# Reshaping a minibinder against a PqqD family protein

How does a small protein grip a surface that is both greasy and polar? This site, on an HPr-rel-A system PqqD family protein from Betaproteobacteria, presented a strand with backbone groups available for hydrogen bonding, with hydrophobic side chains and acids close by. A binder had to cover the hydrophobic patches without stranding the polar groups.

The target sequence was: MKWQVIPDQVVNCCSWDDEFVFYNKLSGDTHLLDSTATQILLELRQSPLNVLSLTEVLAPRLQAKMVTYEEFFFQIEHLLNELNTLGLIEFS

The starting 63-residue minibinder was: SNKDKYTLIRNPDGSVNIRIEGFPKAMRVHPVNAPLTEKSLKLIIKLYKKLIKEYPDEVFLVQ

The predicted pose of the binder on its target:
């Protein structure tokens, strides 16, 4: 089961460091993302991915030294569910 | 520098309504694994001002 970005008309503004903010024209909501949530969306914009593939892609970039691969996987899964609840991603 | 005045109201779903002084509508913000800091609020306010300028008919924020 793969995740994909819902095709929306989105206006964005980059942060100075590692935070990202954008406005969703369809919902009227604004979303403030950390670097991990941002990277999830950017990867899913390129292609639909399941949670395992997404975790494998992101772990070399984002997995903290003190965090196990399994803990990182659950962080990604939690963020995917949160992004889905907000209407930003859907199963493809 | 130029700091905008605003008020914050936290909603039960974890989102925050931000009302910026001088603007008629509030903005609803959903933080995703990110804290609302003074820096992130500056970015949010910058985005809001851009939206009002570039898309005045589509500004649709919470009253």
């Amino acid at each position: 089961m793969k995740w994909q970005v819902i095709p929306d008309q989105v206006v964005n503004c980059c942060s100075w460091d590692d935070e990202f903010v954008f406005y969703n024209k369809l919902s009227g909501d604004t979303h403030l993302l950390d670097s991990t949530a941002t990277q999830i969306l950017l990867e899913l914009r390129q292609s639909p991915l399941n949670v395992l593939s997404l975790t494998e892609v992101l772990a070399p970039r984002l997995q903290a030294k003190m965090v196990t691969y399994e803990e990182f996987f659950f962080q990604i899964e939690h963020l995917l569910n949160e992004l889905n609840t907000l209407g930003l991603i859907e199963f493809s | 520098s130029n700091k905008d005045k605003y008020t914050l109201i936290r909603n039960p779903d974890g989102s925050v309504n931000i009302r910026i002084e001088g603007f008629p509508k509030a903005m609803r913000v959903h933080p995703v694994n990110a804290p609302l800091t003074e820096k992130s609020l500056k970015l949010i306010i910058k985005l809001y001002k851009k939206l009002i300028k570039e898309y005045p008919d589509e500004v649709f924020l919470v009253q």

Every structure and outcome here came from a model's predictions, and none was tested by experiment.

At the start, the binder's third strand paired with the target's backbone at Thr30, Leu32 and Asp34, while its helix lay across target Trp16, Val21 and Tyr23. Each new design was made from, and compared with, the best so far, which we will call the reference.

## Met27 to Leu, Leu36 to Tyr and Leu47 to Met

It seemed from the predictions that this variant bound far less strongly than the reference. Leu27 still touched target Thr30, and Tyr36 settled against target Leu32. Met47 gained the target's Cys14 but let go of Asn12 and Phe22. A flexible methionine may have filled that patch less well, but we cannot blame any one substitution.

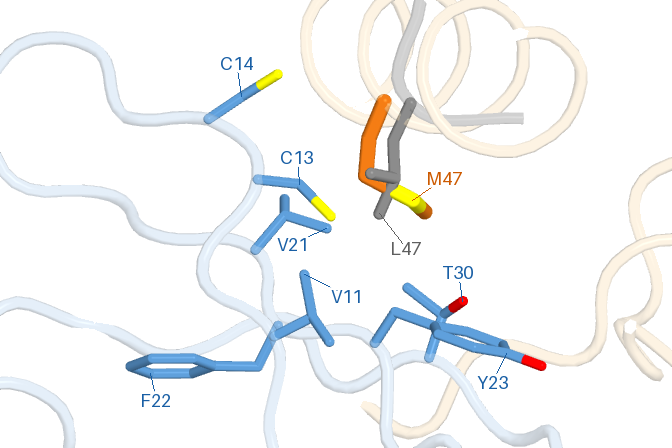
Leu47 to Met near target Cys13, Cys14 and Val21, with the old side chain gray, the new one orange and target residues blue. Here and below, any dashes link polar atoms that lie close in one sampled model; only those that persist from model to model count as bonds in the text.

## Val32 to Phe, Leu51 to Ala and Phe60 to Asn

Here the predicted affinity probably sank far below that of the reference. The complex could not be modelled reliably, so we have only the old contacts to reason from. Binder Val32 had rested on target Leu33 and Glu82, while Leu51 and Phe60 had covered target Tyr23. Crowding the first patch or uncovering the second could have been costly.

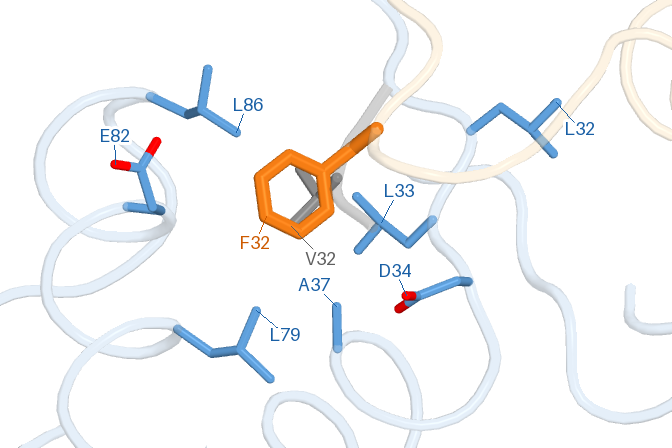
Val32 to Phe among target Leu33, Ala37, Leu79 and Leu86.

## Ala34 to Glu

Of the two, the reference was predicted to be by far the better binder. Binder Ala34 had nestled against target Leu32, Leu33 and Asp34. The variant had no dependable placement, but glutamate plausibly brought too much bulk to a snug spot, along with a negative charge beside an aspartate.

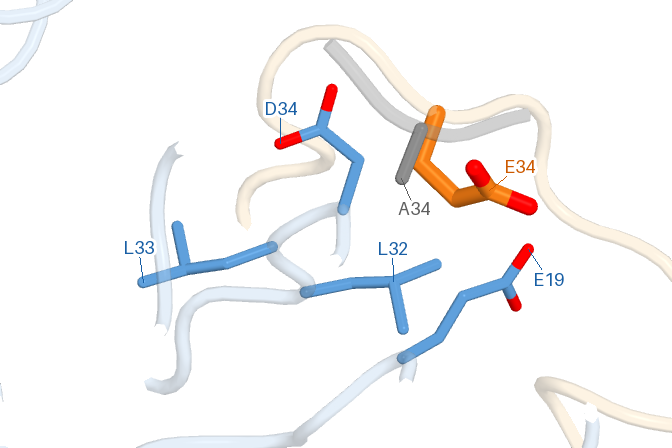
Ala34 to Glu beside target Glu19, Leu32, Leu33 and Asp34.

## His30 to Gln, Ala34 to Gly and Lys39 to Arg

This variant appeared to bind much more weakly in the model, and its position on the target was uncertain. Binder His30 had hydrogen-bonded to target Asp29 and leaned on His31 and Leu86. Glutamine removed that ring, glycine removed a well-packed methyl group, and arginine kept the charge that had paired with target Asp17. Their separate costs remained unknown.

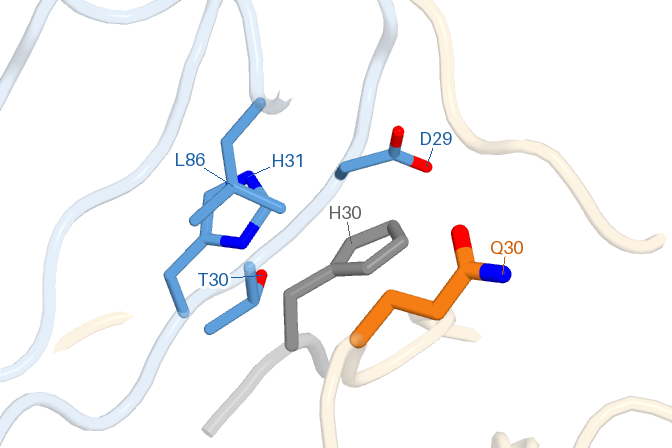
His30 to Gln near target Asp29, Thr30, His31 and Leu86.

## Val29 to Leu, Asn33 to Tyr and Pro35 to Leu

Computed affinity probably fell well short of the reference, and no trustworthy complex emerged. Binder Val29 had touched target Thr30, Asn33 had hydrogen-bonded to target Asp34, and Pro35 had only grazed the surface. Replacing a compact polar residue and a rigid proline may have disturbed the loop leaving the paired strand.

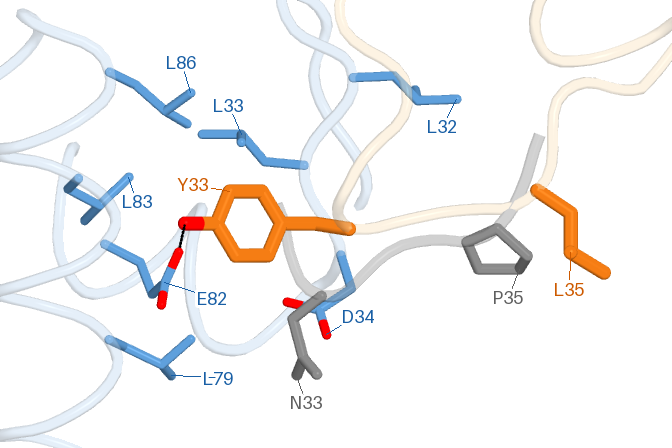
Asn33 to Tyr and Pro35 to Leu near target Leu32, Asp34 and Leu79.

## Val32 to Asn, Thr37 to His and Leu47 to Asn

Between this variant and the reference, the prediction heavily favored the reference. The model could not settle on a binding arrangement. Binder Thr37 had been peripheral, but Val32 had packed against target Leu33, and Leu47 against target Val21 and Phe22. Burying polar amides in such places would cost them their water, a possible explanation for the loss.

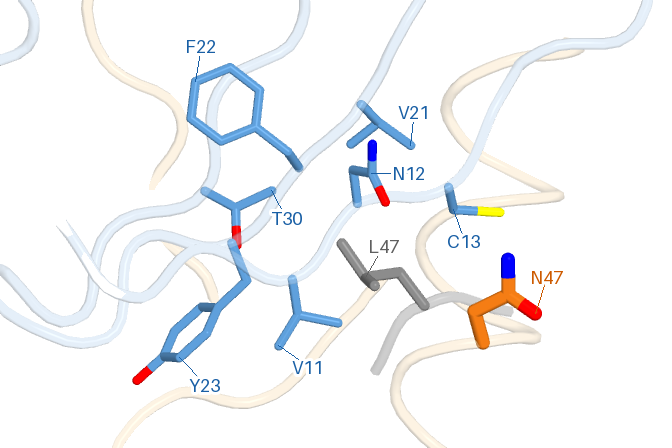
Leu47 to Asn, overlaid on the earlier design's pose, near target Cys13, Val21 and Phe22.

## Pro31 to Phe, Leu47 to Phe and Glu58 to Asp

It seemed that this variant bound more strongly than the reference, according to the model. Phe31 packed on target Leu32, which proline had only brushed, and restored a backbone NH to the strand. Phe47 kept the target's Cys13 and Val21, exchanging Asn12 and Phe22 for Cys14, Tyr23 and Thr30. Asp58 made a backbone hydrogen bond to target Tyr23, where glutamate had made no lasting contact.

Any of these could have helped. All three were carried forward in the new reference.

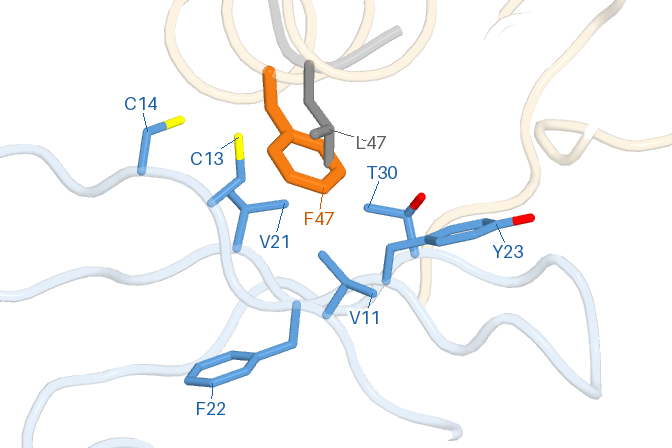
Leu47 to Phe among target Cys13, Cys14, Val21, Tyr23 and Thr30.

## Lys46 to Leu

Predicted affinity probably stayed level with the reference. Lysine had skimmed target Trp16, and leucine skimmed both Trp16 and Cys14. Apparently this position buried too little surface to reward a greasier side chain, and the lysine stayed.

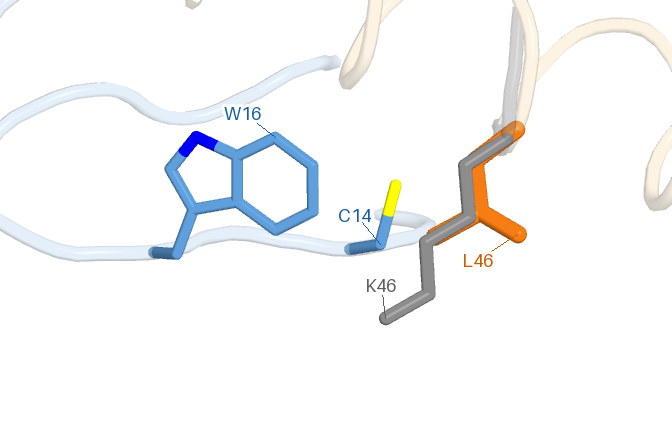
Lys46 to Leu near target Cys14 and Trp16.

## Ile44 to Leu

Neither the variant nor the reference was computed to be the better binder. Leucine reached target Val21, whereas isoleucine had no persistent partner. The extra contact, on a residue the binder already covered, seemed to add little, and the substitution was not kept.

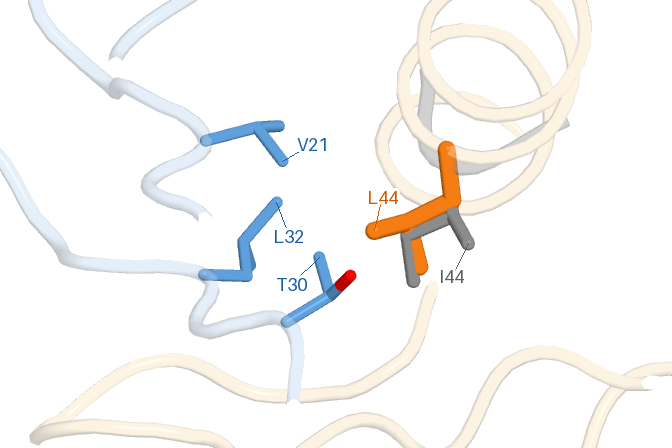
Ile44 to Leu near target Val21, Thr30 and Leu32.

## Arg28 to His, Val29 to His and Val59 to Phe

This variant seemed to bind about as strongly as the reference in the prediction. His28 replaced the salt bridge to target Asp29 with a hydrogen bond, His29 hydrogen-bonded to target Thr30, and Phe59 packed on target Tyr23. Meanwhile, binder Val32 lost target Leu83, and binder Asn33 lost its hydrogen bond to target Asp34. Gains and losses may have cancelled, and the reference stood.

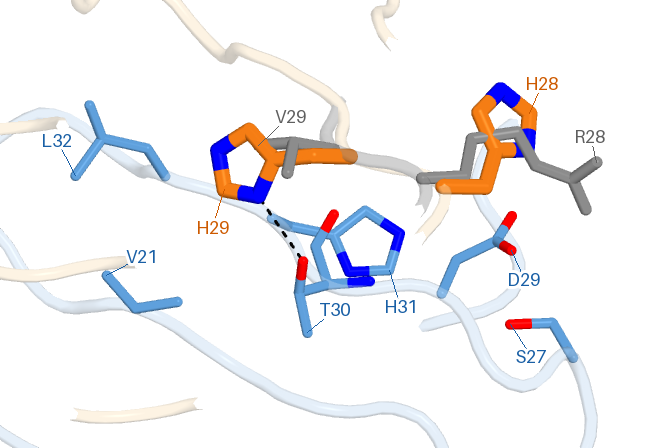
Val29 to His and Arg28 to His beside target Asp29, Thr30, His31 and Leu32.

## Lys39 to Leu

The modelled affinity probably held steady. Lysine had formed a salt bridge with target Asp17, which leucine hardly reached. An ion pair must compete with water, which may explain why this one was dispensable. With nothing gained, Lys39 remained.

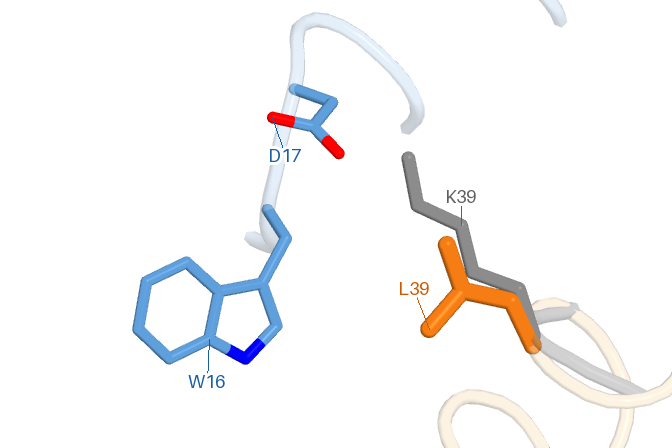
Lys39 to Leu near target Trp16 and Asp17.

## Val32 to Ser

Of this pair, the reference was predicted to bind much better. Valine had fitted among target Leu33, Ala37 and Leu83, with backbone hydrogen bonds to target Leu32 and Asp34. Serine lost all that packing and the bond to Asp34, and neighboring binder residues lost contacts too. Valine's branched hydrocarbon probably both filled the hollow and steadied the strand.

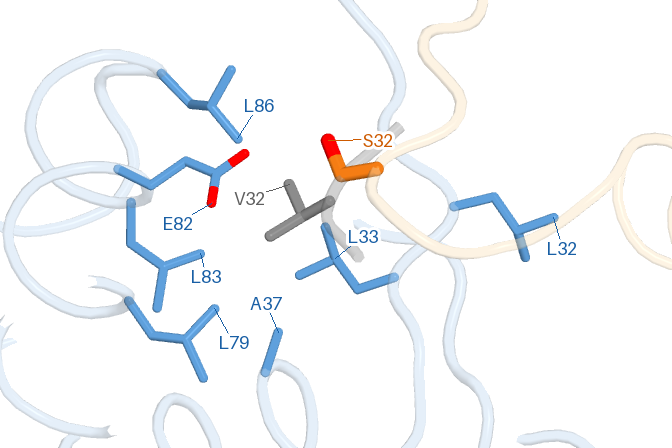
Val32 to Ser facing target Leu33, Ala37 and Leu83.

## Phe31 to Leu

The leucine variant appeared to match the reference in predicted binding. Both side chains rested on target Leu32, suggesting that this contact did not need an aromatic ring. Elsewhere, binder Phe60 gained a backbone hydrogen bond to target Tyr23, while binder Val32 slipped off target Leu83. Phe31 was retained.

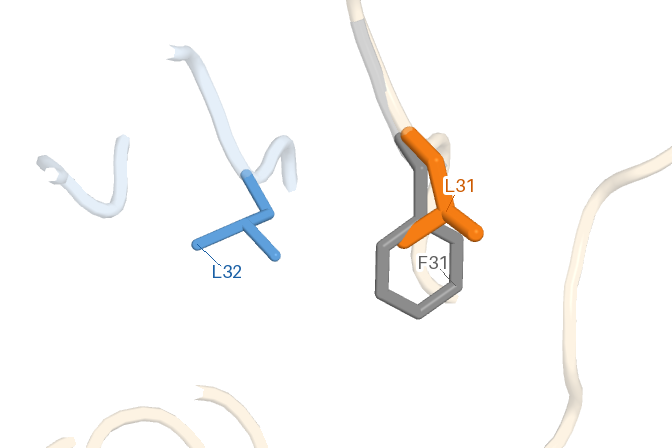
Phe31 to Leu against target Leu32.

## Tyr48 to Arg

The computed affinity probably rose above that of the reference. Tyrosine had made no consistent contact, and arginine only brushed target Tyr23, so direct contact hardly explained the gain. However, binder Ala34 picked up target Leu33, Phe47 picked up target Phe22, and Phe60 reached target Leu26. Perhaps the binder as a whole sat better. This design became the reference.

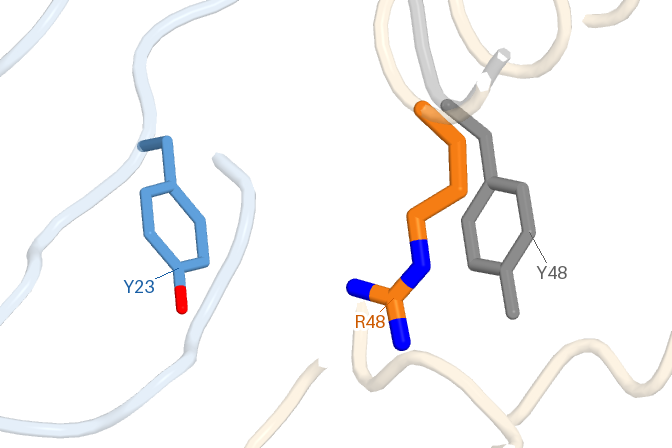
Tyr48 to Arg near target Tyr23.

## Phe60 to His

The prediction favored neither this variant nor the reference. Phenylalanine had lain along the target loop at Leu26, Ser27 and Gly28. Histidine kept the latter two contacts and hydrogen-bonded to the backbone of target Lys25 and Leu26. Polar bonds apparently made up for lost packing, but the substitution was not adopted.

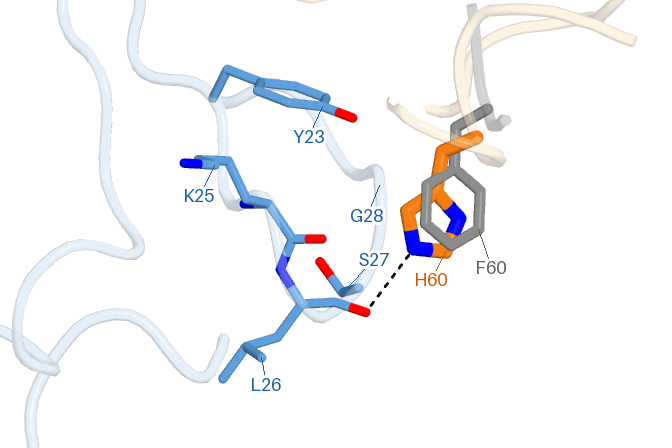
Phe60 to His along target Lys25, Leu26, Ser27 and Gly28.

## Leu43 to Met, Leu51 to Ile and Leu61 to Ala

It seemed that this variant bound far less strongly than the reference in the model. Met43 kept the target's Trp16 but lost Cys14 and Val21. Ile51 still touched target Tyr23, while Ala61 no longer did. Thinner hydrophobic coverage was a plausible cause, though this design could not separate the substitutions.

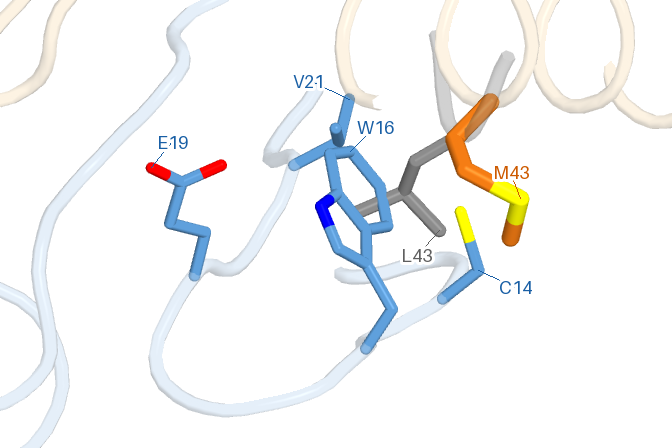
Leu43 to Met near target Cys14, Trp16, Glu19 and Val21.

## Leu51 to Ile

With this substitution alone, predicted affinity probably dropped far below the reference, so the previous loss need not have involved the other two. Isoleucine still packed on target Tyr23, but its surroundings shifted. Binder Phe47 lost target Asn12, Asp58 lost its packing on target Tyr23, and Phe60 lost target Leu26, although binder Asn33 and Leu43 found new contacts. Isoleucine branches nearer the backbone and suits helices less well, so it may have altered how this helix sat.

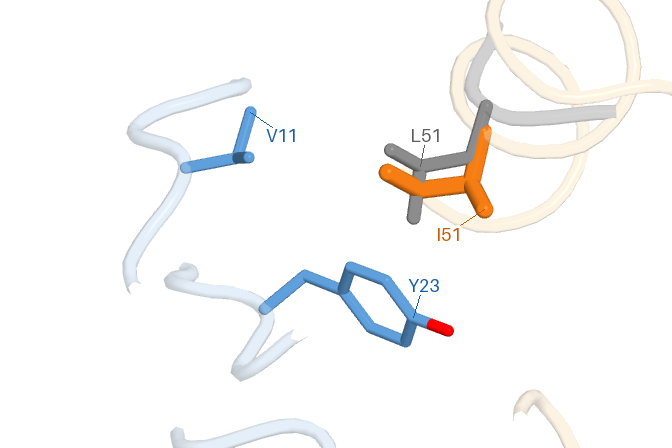
Leu51 to Ile near target Val11 and Tyr23.

## Val32 to Phe

Of the two, the reference was again the better predicted binder, by a clear margin. Phenylalanine kept the backbone hydrogen bonds and reached the target's Leu79, Glu82 and Leu86, but lost Leu83. Around it, binder His30 lost target Leu86, Asn33 lost its hydrogen bond to target Asp34, and Ala34 lost target Leu33. The ring probably won its contacts at its neighbors' expense.

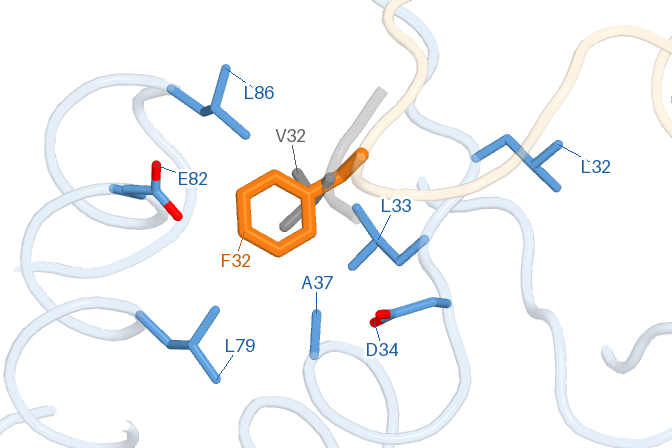
Val32 to Phe surrounded by target Leu33, Ala37, Leu79, Glu82 and Leu86.

## What this target wanted

The best design carried Pro31 to Phe, Leu47 to Phe, Glu58 to Asp and Tyr48 to Arg. It was predicted to bind far better than the start, with a confidently modelled interface.

Its sequence was: SNKDKYTLIRNPDGSVNIRIEGFPKAMRVHFVNAPLTEKSLKLIIKFRKKLIKEYPDDVFLVQ

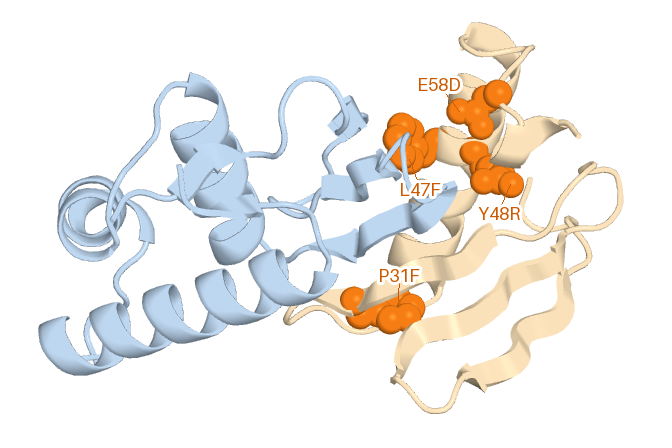
The final complex, with the target pale blue, the binder pale orange and side chains differing from the start as orange spheres.

The predictions favored a strand paired to the target's backbone through binder Arg28, His30 and Val32. Position 32 suited a compact hydrophobic side chain, since serine and phenylalanine both fell short of valine. Position 31 accepted phenylalanine or leucine, and position 34 favored small, neutral alanine over glutamate.

Along the binder's helix, the favored arrangement spread Leu43, Phe47 and Leu51 across target Trp16, Val21 and Tyr23, with binder Asp58 and Leu61 also meeting Tyr23. The case for Leu43 and Phe47 rested on combined substitutions, whereas leucine over isoleucine at 51, and arginine over tyrosine at 48, each held in isolation. Binder positions 39, 44, 46 and 60 tolerated the alternatives tried.

Above all, the predictions argued against underfilling or crowding the hollow at binder position 32, placing an acid beside target Asp34, and treating similar hydrophobic side chains as interchangeable at position 51.